Engineer: The target is a STAS domain-containing protein from Gammaproteobacteria: MSISSDLNNNALVIHIEEEFNFHCQAEFRQAYEEKIQSDTSGITIDFLRTRYIDSASLGMMLILREYVGKHCQAQENRIELVNCTRDVIEILRVTNFEKLFLLK

The starting nanobody, numbered sequentially, is: QVQLVESGGGLVQAGGSLRLSCAASGYTDSIFLIGWYRQAPGKERELVAGIDILFGQIYYADSVKGRFTISRDNAKNTVYLQMNSLKPEDTAVYYCAAITYPGDSSLYWGQGTQVTVSS

Analyst: All structures and binding effects here come from computation rather than measurement.

Engineer: What does F to G at position 55 do? This CDR2 phenylalanine rests against the target's D54, S55 and I91.

Analyst: The mutant scores far below the parent sequence and has no reliable binding pose. Glycine has no side chain, so losing the ring's cover over target I91 is a likely cause.

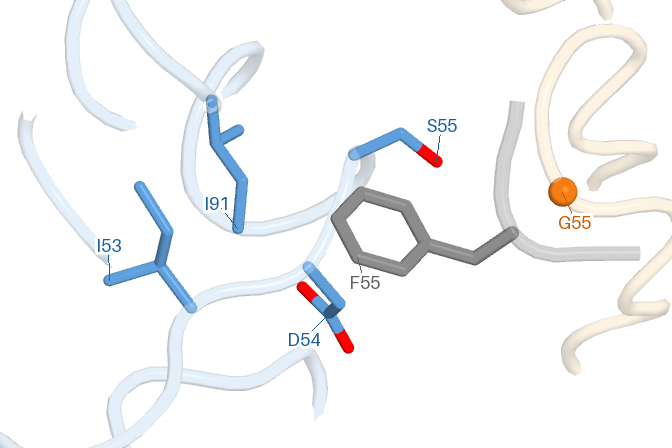
F to G at position 55 beside target D54, S55 and I91, with the old side chain gray, the new residue orange and the target blue. Here and below, any dashes link polar atoms that lie close in one sampled model; the discussion ignores those that don't recur across predictions.

Engineer: What about F to Y at position 55, with L to W at position 107? That CDR3 leucine touches target L62.

Analyst: Binding is predicted to be severely impaired, and the pose is uncertain. Both edits add bulk, and the tyrosine brings a hydroxyl near a partly nonpolar surface. Either could be responsible.

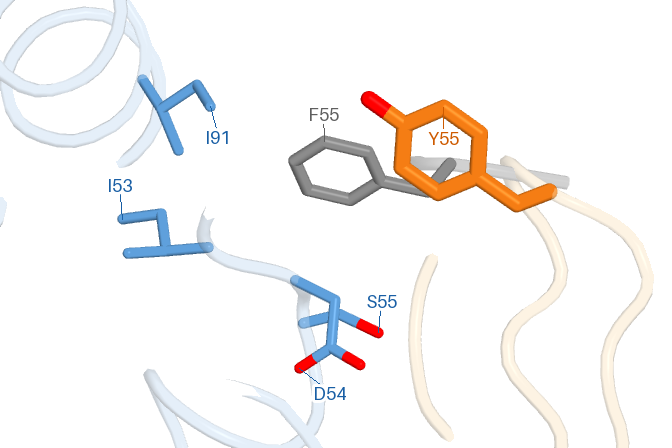
F to Y at position 55, with target I53, D54, S55 and I91.

Engineer: Take L to I at position 33, in CDR1, where the leucine meets target S55.

Analyst: It is a far poorer predicted binder, with no dependable pose. Isoleucine is the same size but branches nearer the backbone, which suggests that shape matters closely here.

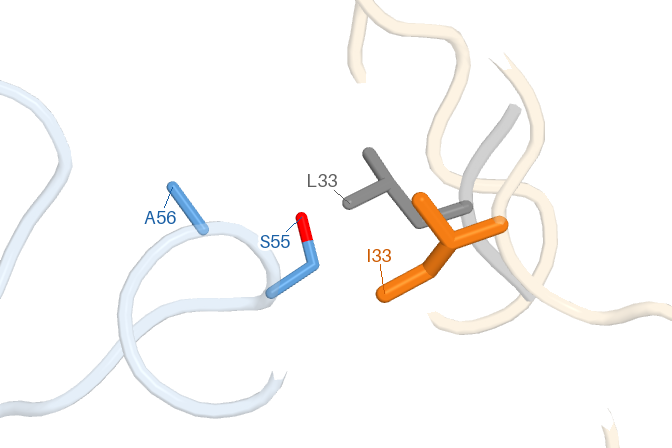
L to I at position 33, near target S55 and A56.

Engineer: Consider F to S at position 32, Y to I at position 59 and L to R at position 107. Binder F32 contacts target S55, L58 and T95. Binder Y59 lies against target F22, D54 and A56 and hydrogen-bonds to D54, while binder L107 meets target L62.

Analyst: Affinity is expected to fall sharply, and no clear pose emerges. The mutant loses aromatic surface and a hydroxyl and puts a charge beside a target leucine, but these effects can't be separated.

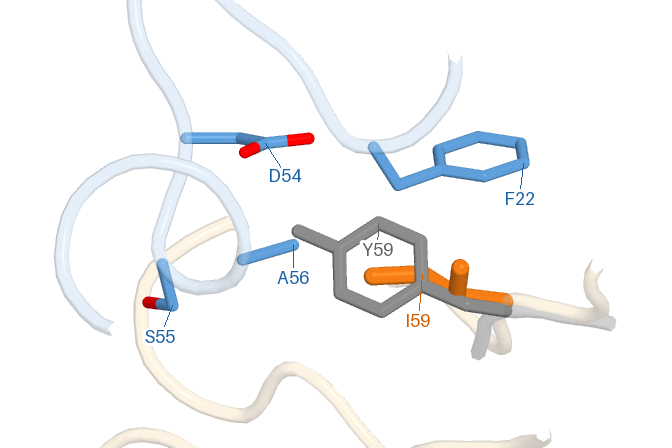
Y to I at position 59, with target F22, D54, S55 and A56.

Engineer: How about D to L at position 52, Y to L at position 101 and S to M at position 106? Binder D52 hydrogen-bonds to target S55, including its backbone. Binder Y101 touches target V94 and T95, and binder S106 grazes target L62 and L100.

Analyst: This scores far below the parent sequence, without a trustworthy pose. Leucine's side chain cannot make the aspartate's hydrogen bonds, though the other edits may contribute too.

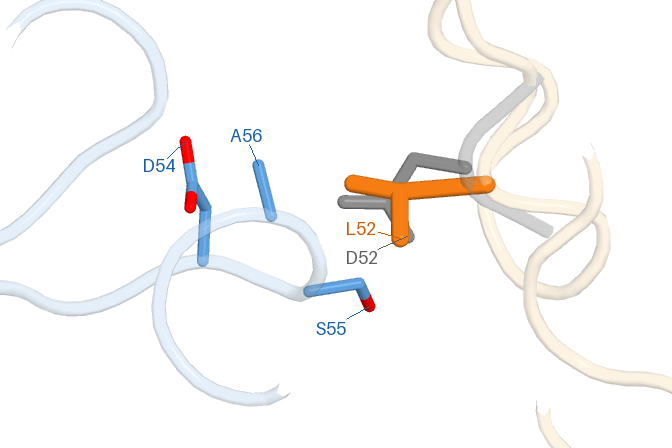
D to L at position 52, overlaid on the earlier pose by target D54, S55 and A56.

Engineer: And Y to S at position 59 alone, at the contact with target F22, D54 and A56?

Analyst: It is predicted to impair binding greatly. Serine keeps only the contact with target F22, and the binder's D52 now sits near the like charge of target D54. Serine is probably too short to cover this patch as tyrosine does.

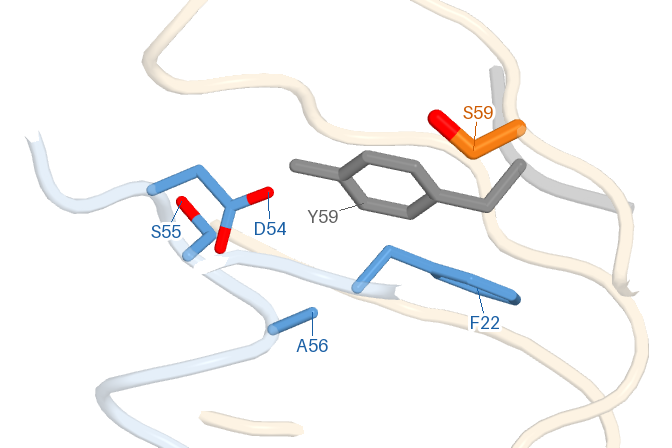
Y to S at position 59, beside target F22, D54, S55 and A56.

Engineer: What happens with F to I at position 32, where the CDR1 ring touches target S55, L58 and T95?

Analyst: That is a better predicted binder, and it becomes the parent sequence. The isoleucine contacts target F97 instead. Binder L33, I99 and S106 gain contacts with target A56, G59 and L62 respectively, while binder Y101 leaves target V94. A smaller nonpolar side chain may let the loops settle closer.

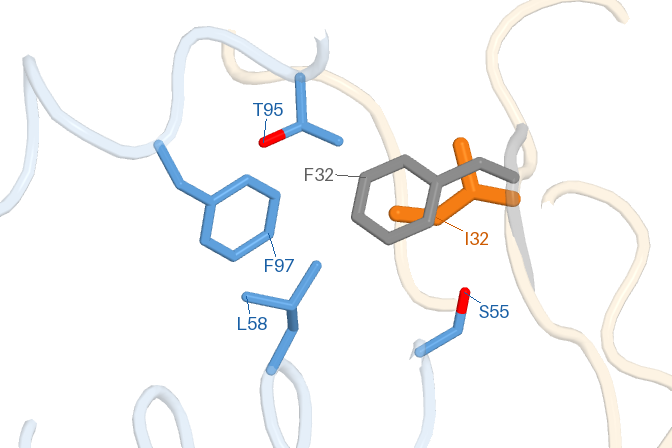
F to I at position 32, among target S55, L58, T95 and F97.

Engineer: From there, take I to Q at position 32, D to V at position 52 and P to L at position 102. Binder I32 touches target F97, D52 bonds to target S55, and P102 lies against target N96, F97 and L100.

Analyst: The mutant is expected to reduce affinity heavily, and its placement is unreliable. It makes a nonpolar contact polar, removes hydrogen-bond acceptors and loosens CDR3, any of which could matter.

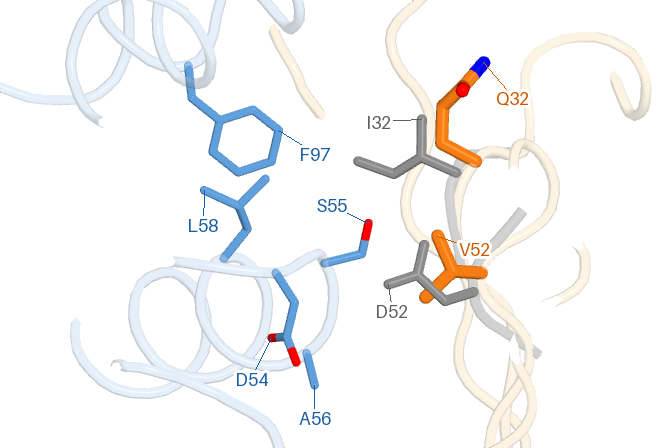
D to V at position 52 and I to Q at position 32, overlaid on the earlier pose near target D54, S55 and F97.

Engineer: Next is L to V at position 33, D to F at position 52 and L to F at position 107. Binder L33 now touches target S55 and A56, D52 bonds to target S55, and L107 meets target L62, I63 and E66.

Analyst: It falls far below the parent sequence in score, with no convincing pose. Valine branches early, like the isoleucine at 33, and phenylalanine cannot replace the bonds at 52. No single edit is isolated.

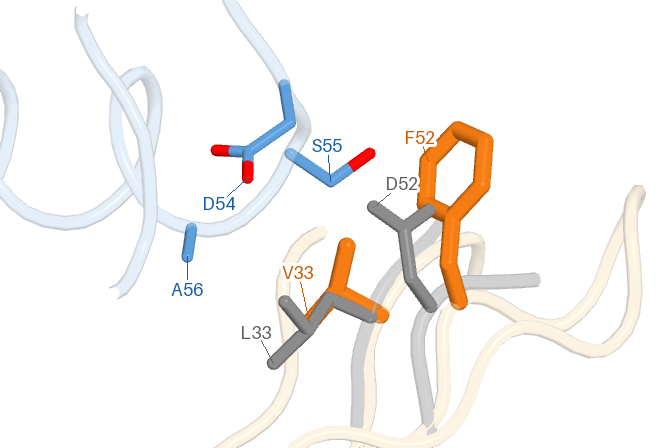
D to F at position 52 and L to V at position 33, overlaid on the earlier pose by target D54, S55 and A56.

Engineer: What of D to Q at position 52, at the bonds to target S55, with Y to M at position 101, which touches target T95?

Analyst: The result is a much poorer predicted binder whose pose is unresolved. Glutamine can hydrogen-bond, but it is longer and uncharged, so polarity alone may not suffice. The methionine could share the blame.

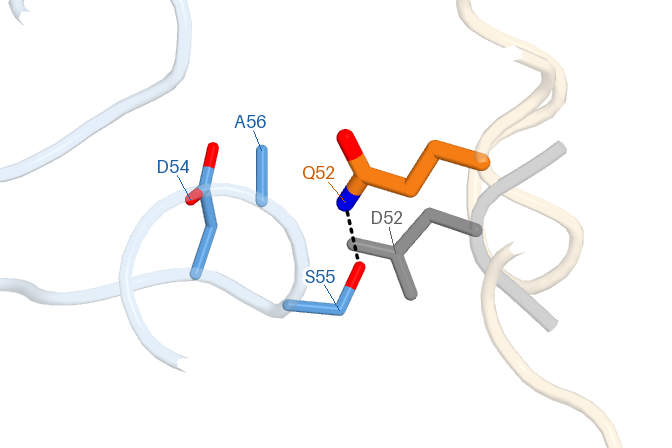
D to Q at position 52, with target D54, S55 and A56.

Engineer: How does I to L at position 99 fare? This CDR3 isoleucine sits against target G59 and L62.

Analyst: It scores below the parent sequence. Leucine keeps those contacts and also reaches target S55, L58 and F97, but binder L33 loses target A56. Touching more need not mean fitting better, and the leucine may be nudging CDR1 aside.

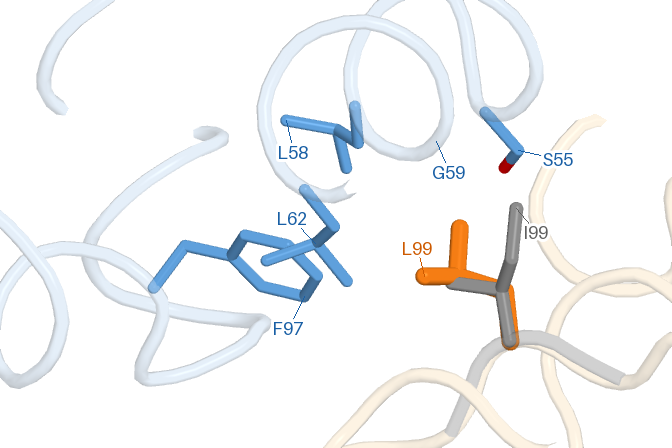
I to L at position 99, among target S55, L58, G59, L62 and F97.

Engineer: Consider L to P at position 33, beside target S55 and A56, with L to Y at position 107, beside target L62, I63 and E66.

Analyst: Together they are predicted to impair binding badly, leaving the pose in doubt. Proline may distort CDR1, or tyrosine may crowd the target helix.

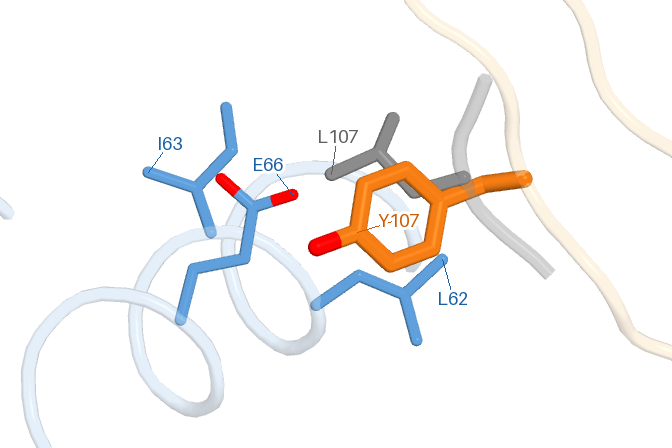
L to Y at position 107, overlaid on the earlier pose by target L62, I63 and E66.

Engineer: What about L to I at position 33 with D to E at position 52? Both old residues contact target S55, and the leucine also meets A56.

Analyst: Expected affinity drops steeply, and no pose is well supported. Glutamate keeps the charge but may overshoot the serine. However, the edit at 33 alone scores far lower in the starting design, so this says little about glutamate.

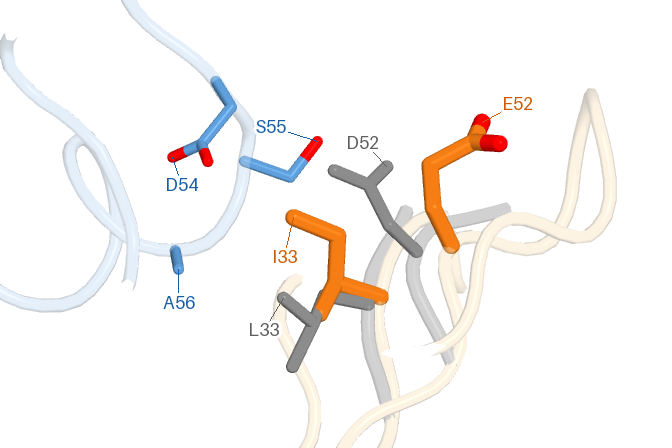
D to E at position 52 and L to I at position 33, overlaid on the earlier pose near target D54, S55 and A56.

Engineer: Take I to F at position 99, next to target G59 and L62, with P to F at position 102, next to target N96, F97 and L100.

Analyst: This is a far poorer predicted binder. Binder F99 reaches target L58, L62 and F97 but loses G59, and binder F102 only brushes target N96. Binder I32 and L33 lose target F97 and A56. The ring at 99 may be too bulky, though the lost proline could also count.

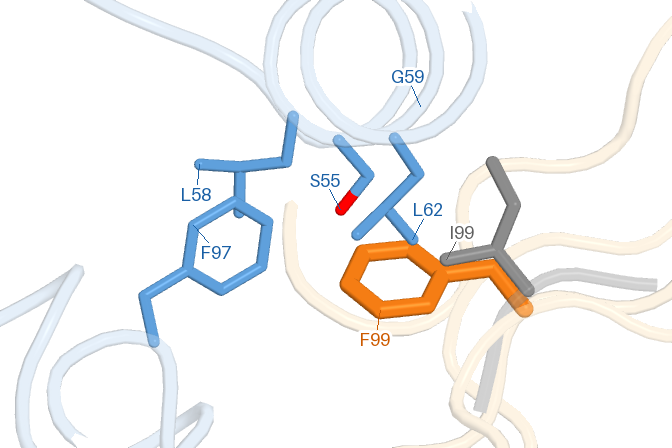
I to F at position 99, with target L58, G59, L62 and F97.

Engineer: And I to W at position 99, at that same contact, with T to Y at position 100? The binder's threonine just skims target F97.

Analyst: The pair scores far below the parent sequence. Tryptophan touches target L58, L62, T95 and F97, while the tyrosine finds no lasting partner. The same CDR1 contacts disappear, which again suggests crowding at 99, although that edit isn't isolated.

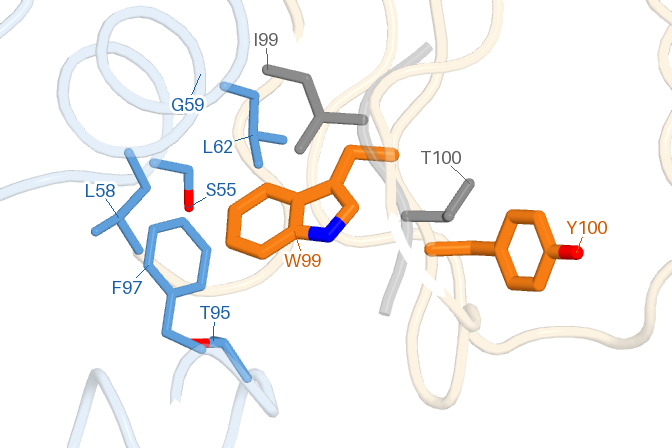
I to W at position 99 and T to Y at position 100, near target L58, L62, T95 and F97.

Engineer: What does S to P at position 105 do? This CDR3 serine has no stable contact with the target.

Analyst: It scores about level with the parent sequence, which stays. The proline lies against target N96, F97 and L100, and binder G103 forms a backbone hydrogen bond to N96. But binder P102 loses N96 and CDR1 loses target F97 and A56, so gains and losses may cancel.

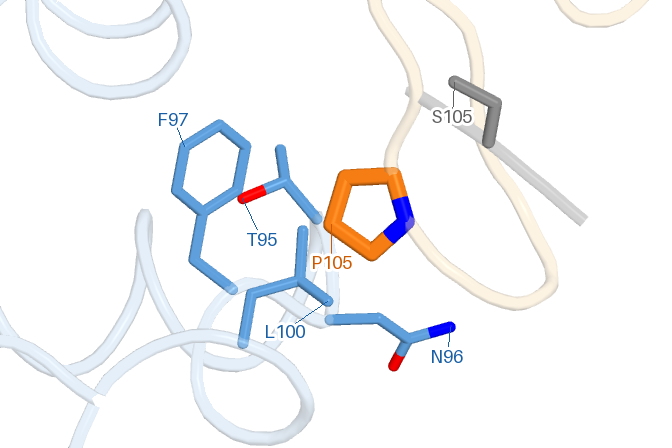
S to P at position 105 by target N96, F97 and L100, with the old binder overlaid on the new pose.

Engineer: Suppose S to P at position 105 comes with P to H at position 102, whose proline touches target N96, F97 and L100.

Analyst: This is expected to enhance affinity, and both edits enter the parent sequence. Binder P105 takes over that patch, while H102 has no persistent contact. Binder Y101 and G103 make backbone hydrogen bonds to target N96, and binder D104 meets target L100. Since P105 alone is neutral, replacing P102 seems to make the difference, perhaps by freeing the loop to bend around the new proline.

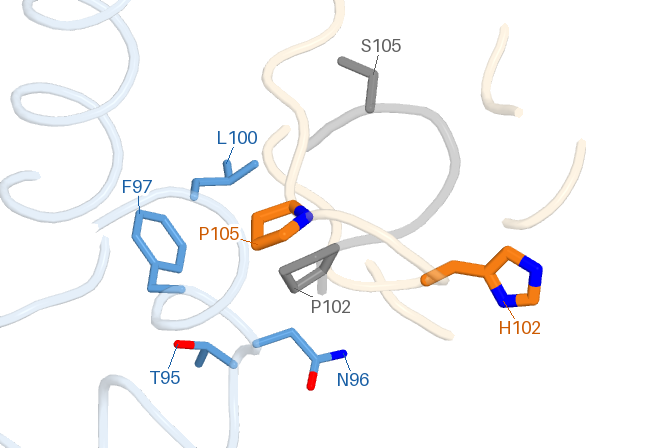
S to P at position 105 and P to H at position 102 near target N96, F97 and L100, with the old binder overlaid on the new pose.

Engineer: How about Y to K at position 59 with Y to P at position 101? Binder Y59 touches target F22 and A56 and bonds to D54. Binder Y101 touches target T95 and has that backbone bond to N96.

Analyst: Predicted binding is essentially unchanged, and neither edit is kept. Proline preserves the contacts at 101, so the aromatic ring seems dispensable there. Lysine retains only target F22, much as serine does, so contacts don't explain why this mutant holds up. Its length or its charge near target D54 might help.

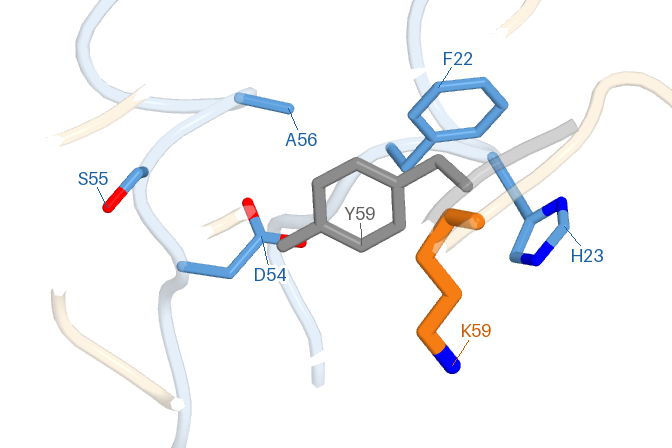
Y to K at position 59, with target F22, D54 and A56.

Engineer: Consider T to D at position 100, Y to V at position 101 and D to V at position 104. Binder T100 has no lasting contact, Y101 meets target T95 and N96, and D104 touches target L100.

Analyst: The mutant scores above the parent sequence, and all three edits are kept. These residues keep the same partners, and binder D100 still has none, so the contacts don't explain the gain. Valine plausibly suits target L100 better than a charged aspartate does, but no edit can take the credit alone.

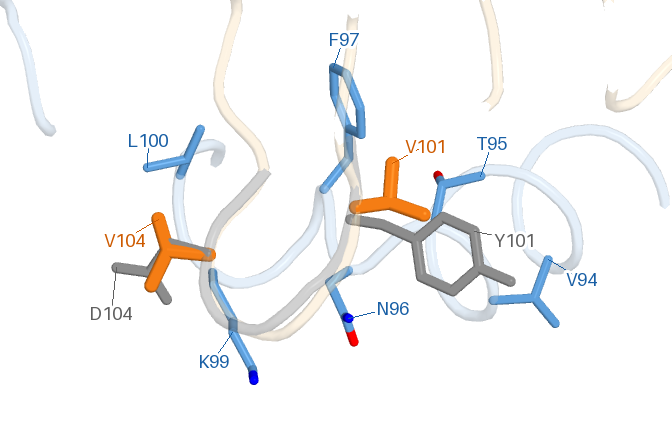
Y to V at position 101 and D to V at position 104, near target T95, N96 and L100.

Engineer: Which design comes out best?

Analyst: That one, a far better predicted binder than the start, with a confidently modelled interface. It carries I32, D100, V101, H102, V104 and P105: QVQLVESGGGLVQAGGSLRLSCAASGYTDSIILIGWYRQAPGKERELVAGIDILFGQIYYADSVKGRFTISRDNAKNTVYLQMNSLKPEDTAVYYCAAIDVHGVPSLYWGQGTQVTVSS

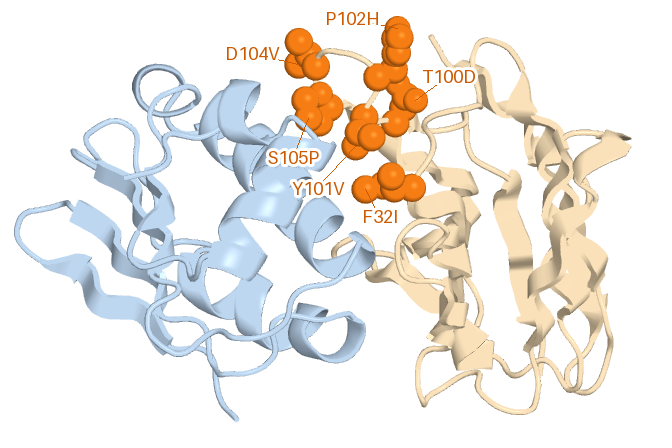
The whole final complex, with the target pale blue, the binder pale orange and the side chains that differ from the start as orange spheres.

Engineer: So what does this target want from a binder?

Analyst: The predictions favor a close fit around target D54, S55 and A56. That means leucine at binder position 33, isoleucine over phenylalanine at 32, and phenylalanine at 55 against target I91. Aspartate at 52 supplies hydrogen bonds to target S55, and every mutant replacing it scores far lower, though always with other edits present. Tyrosine at 59 covers target F22 and bonds to D54, with lysine tolerated in one combination.

Along the target's G59, L62 and I63, they favor moderate aliphatic side chains: isoleucine at 99 and, on less direct evidence, leucine at 107. The framework's Y37 and W109 also touch target I63, and its L47 touches target F22, but none is varied. At target T95 to L100, they favor backbone bonds to N96 and compact nonpolar contacts from binder V101, V104 and P105, with the proline at 102 replaced.

They argue against early branching at 33, glycine at 55, serine at 59, and leucine or bulky rings at 99, even when the new side chain touches more of the target.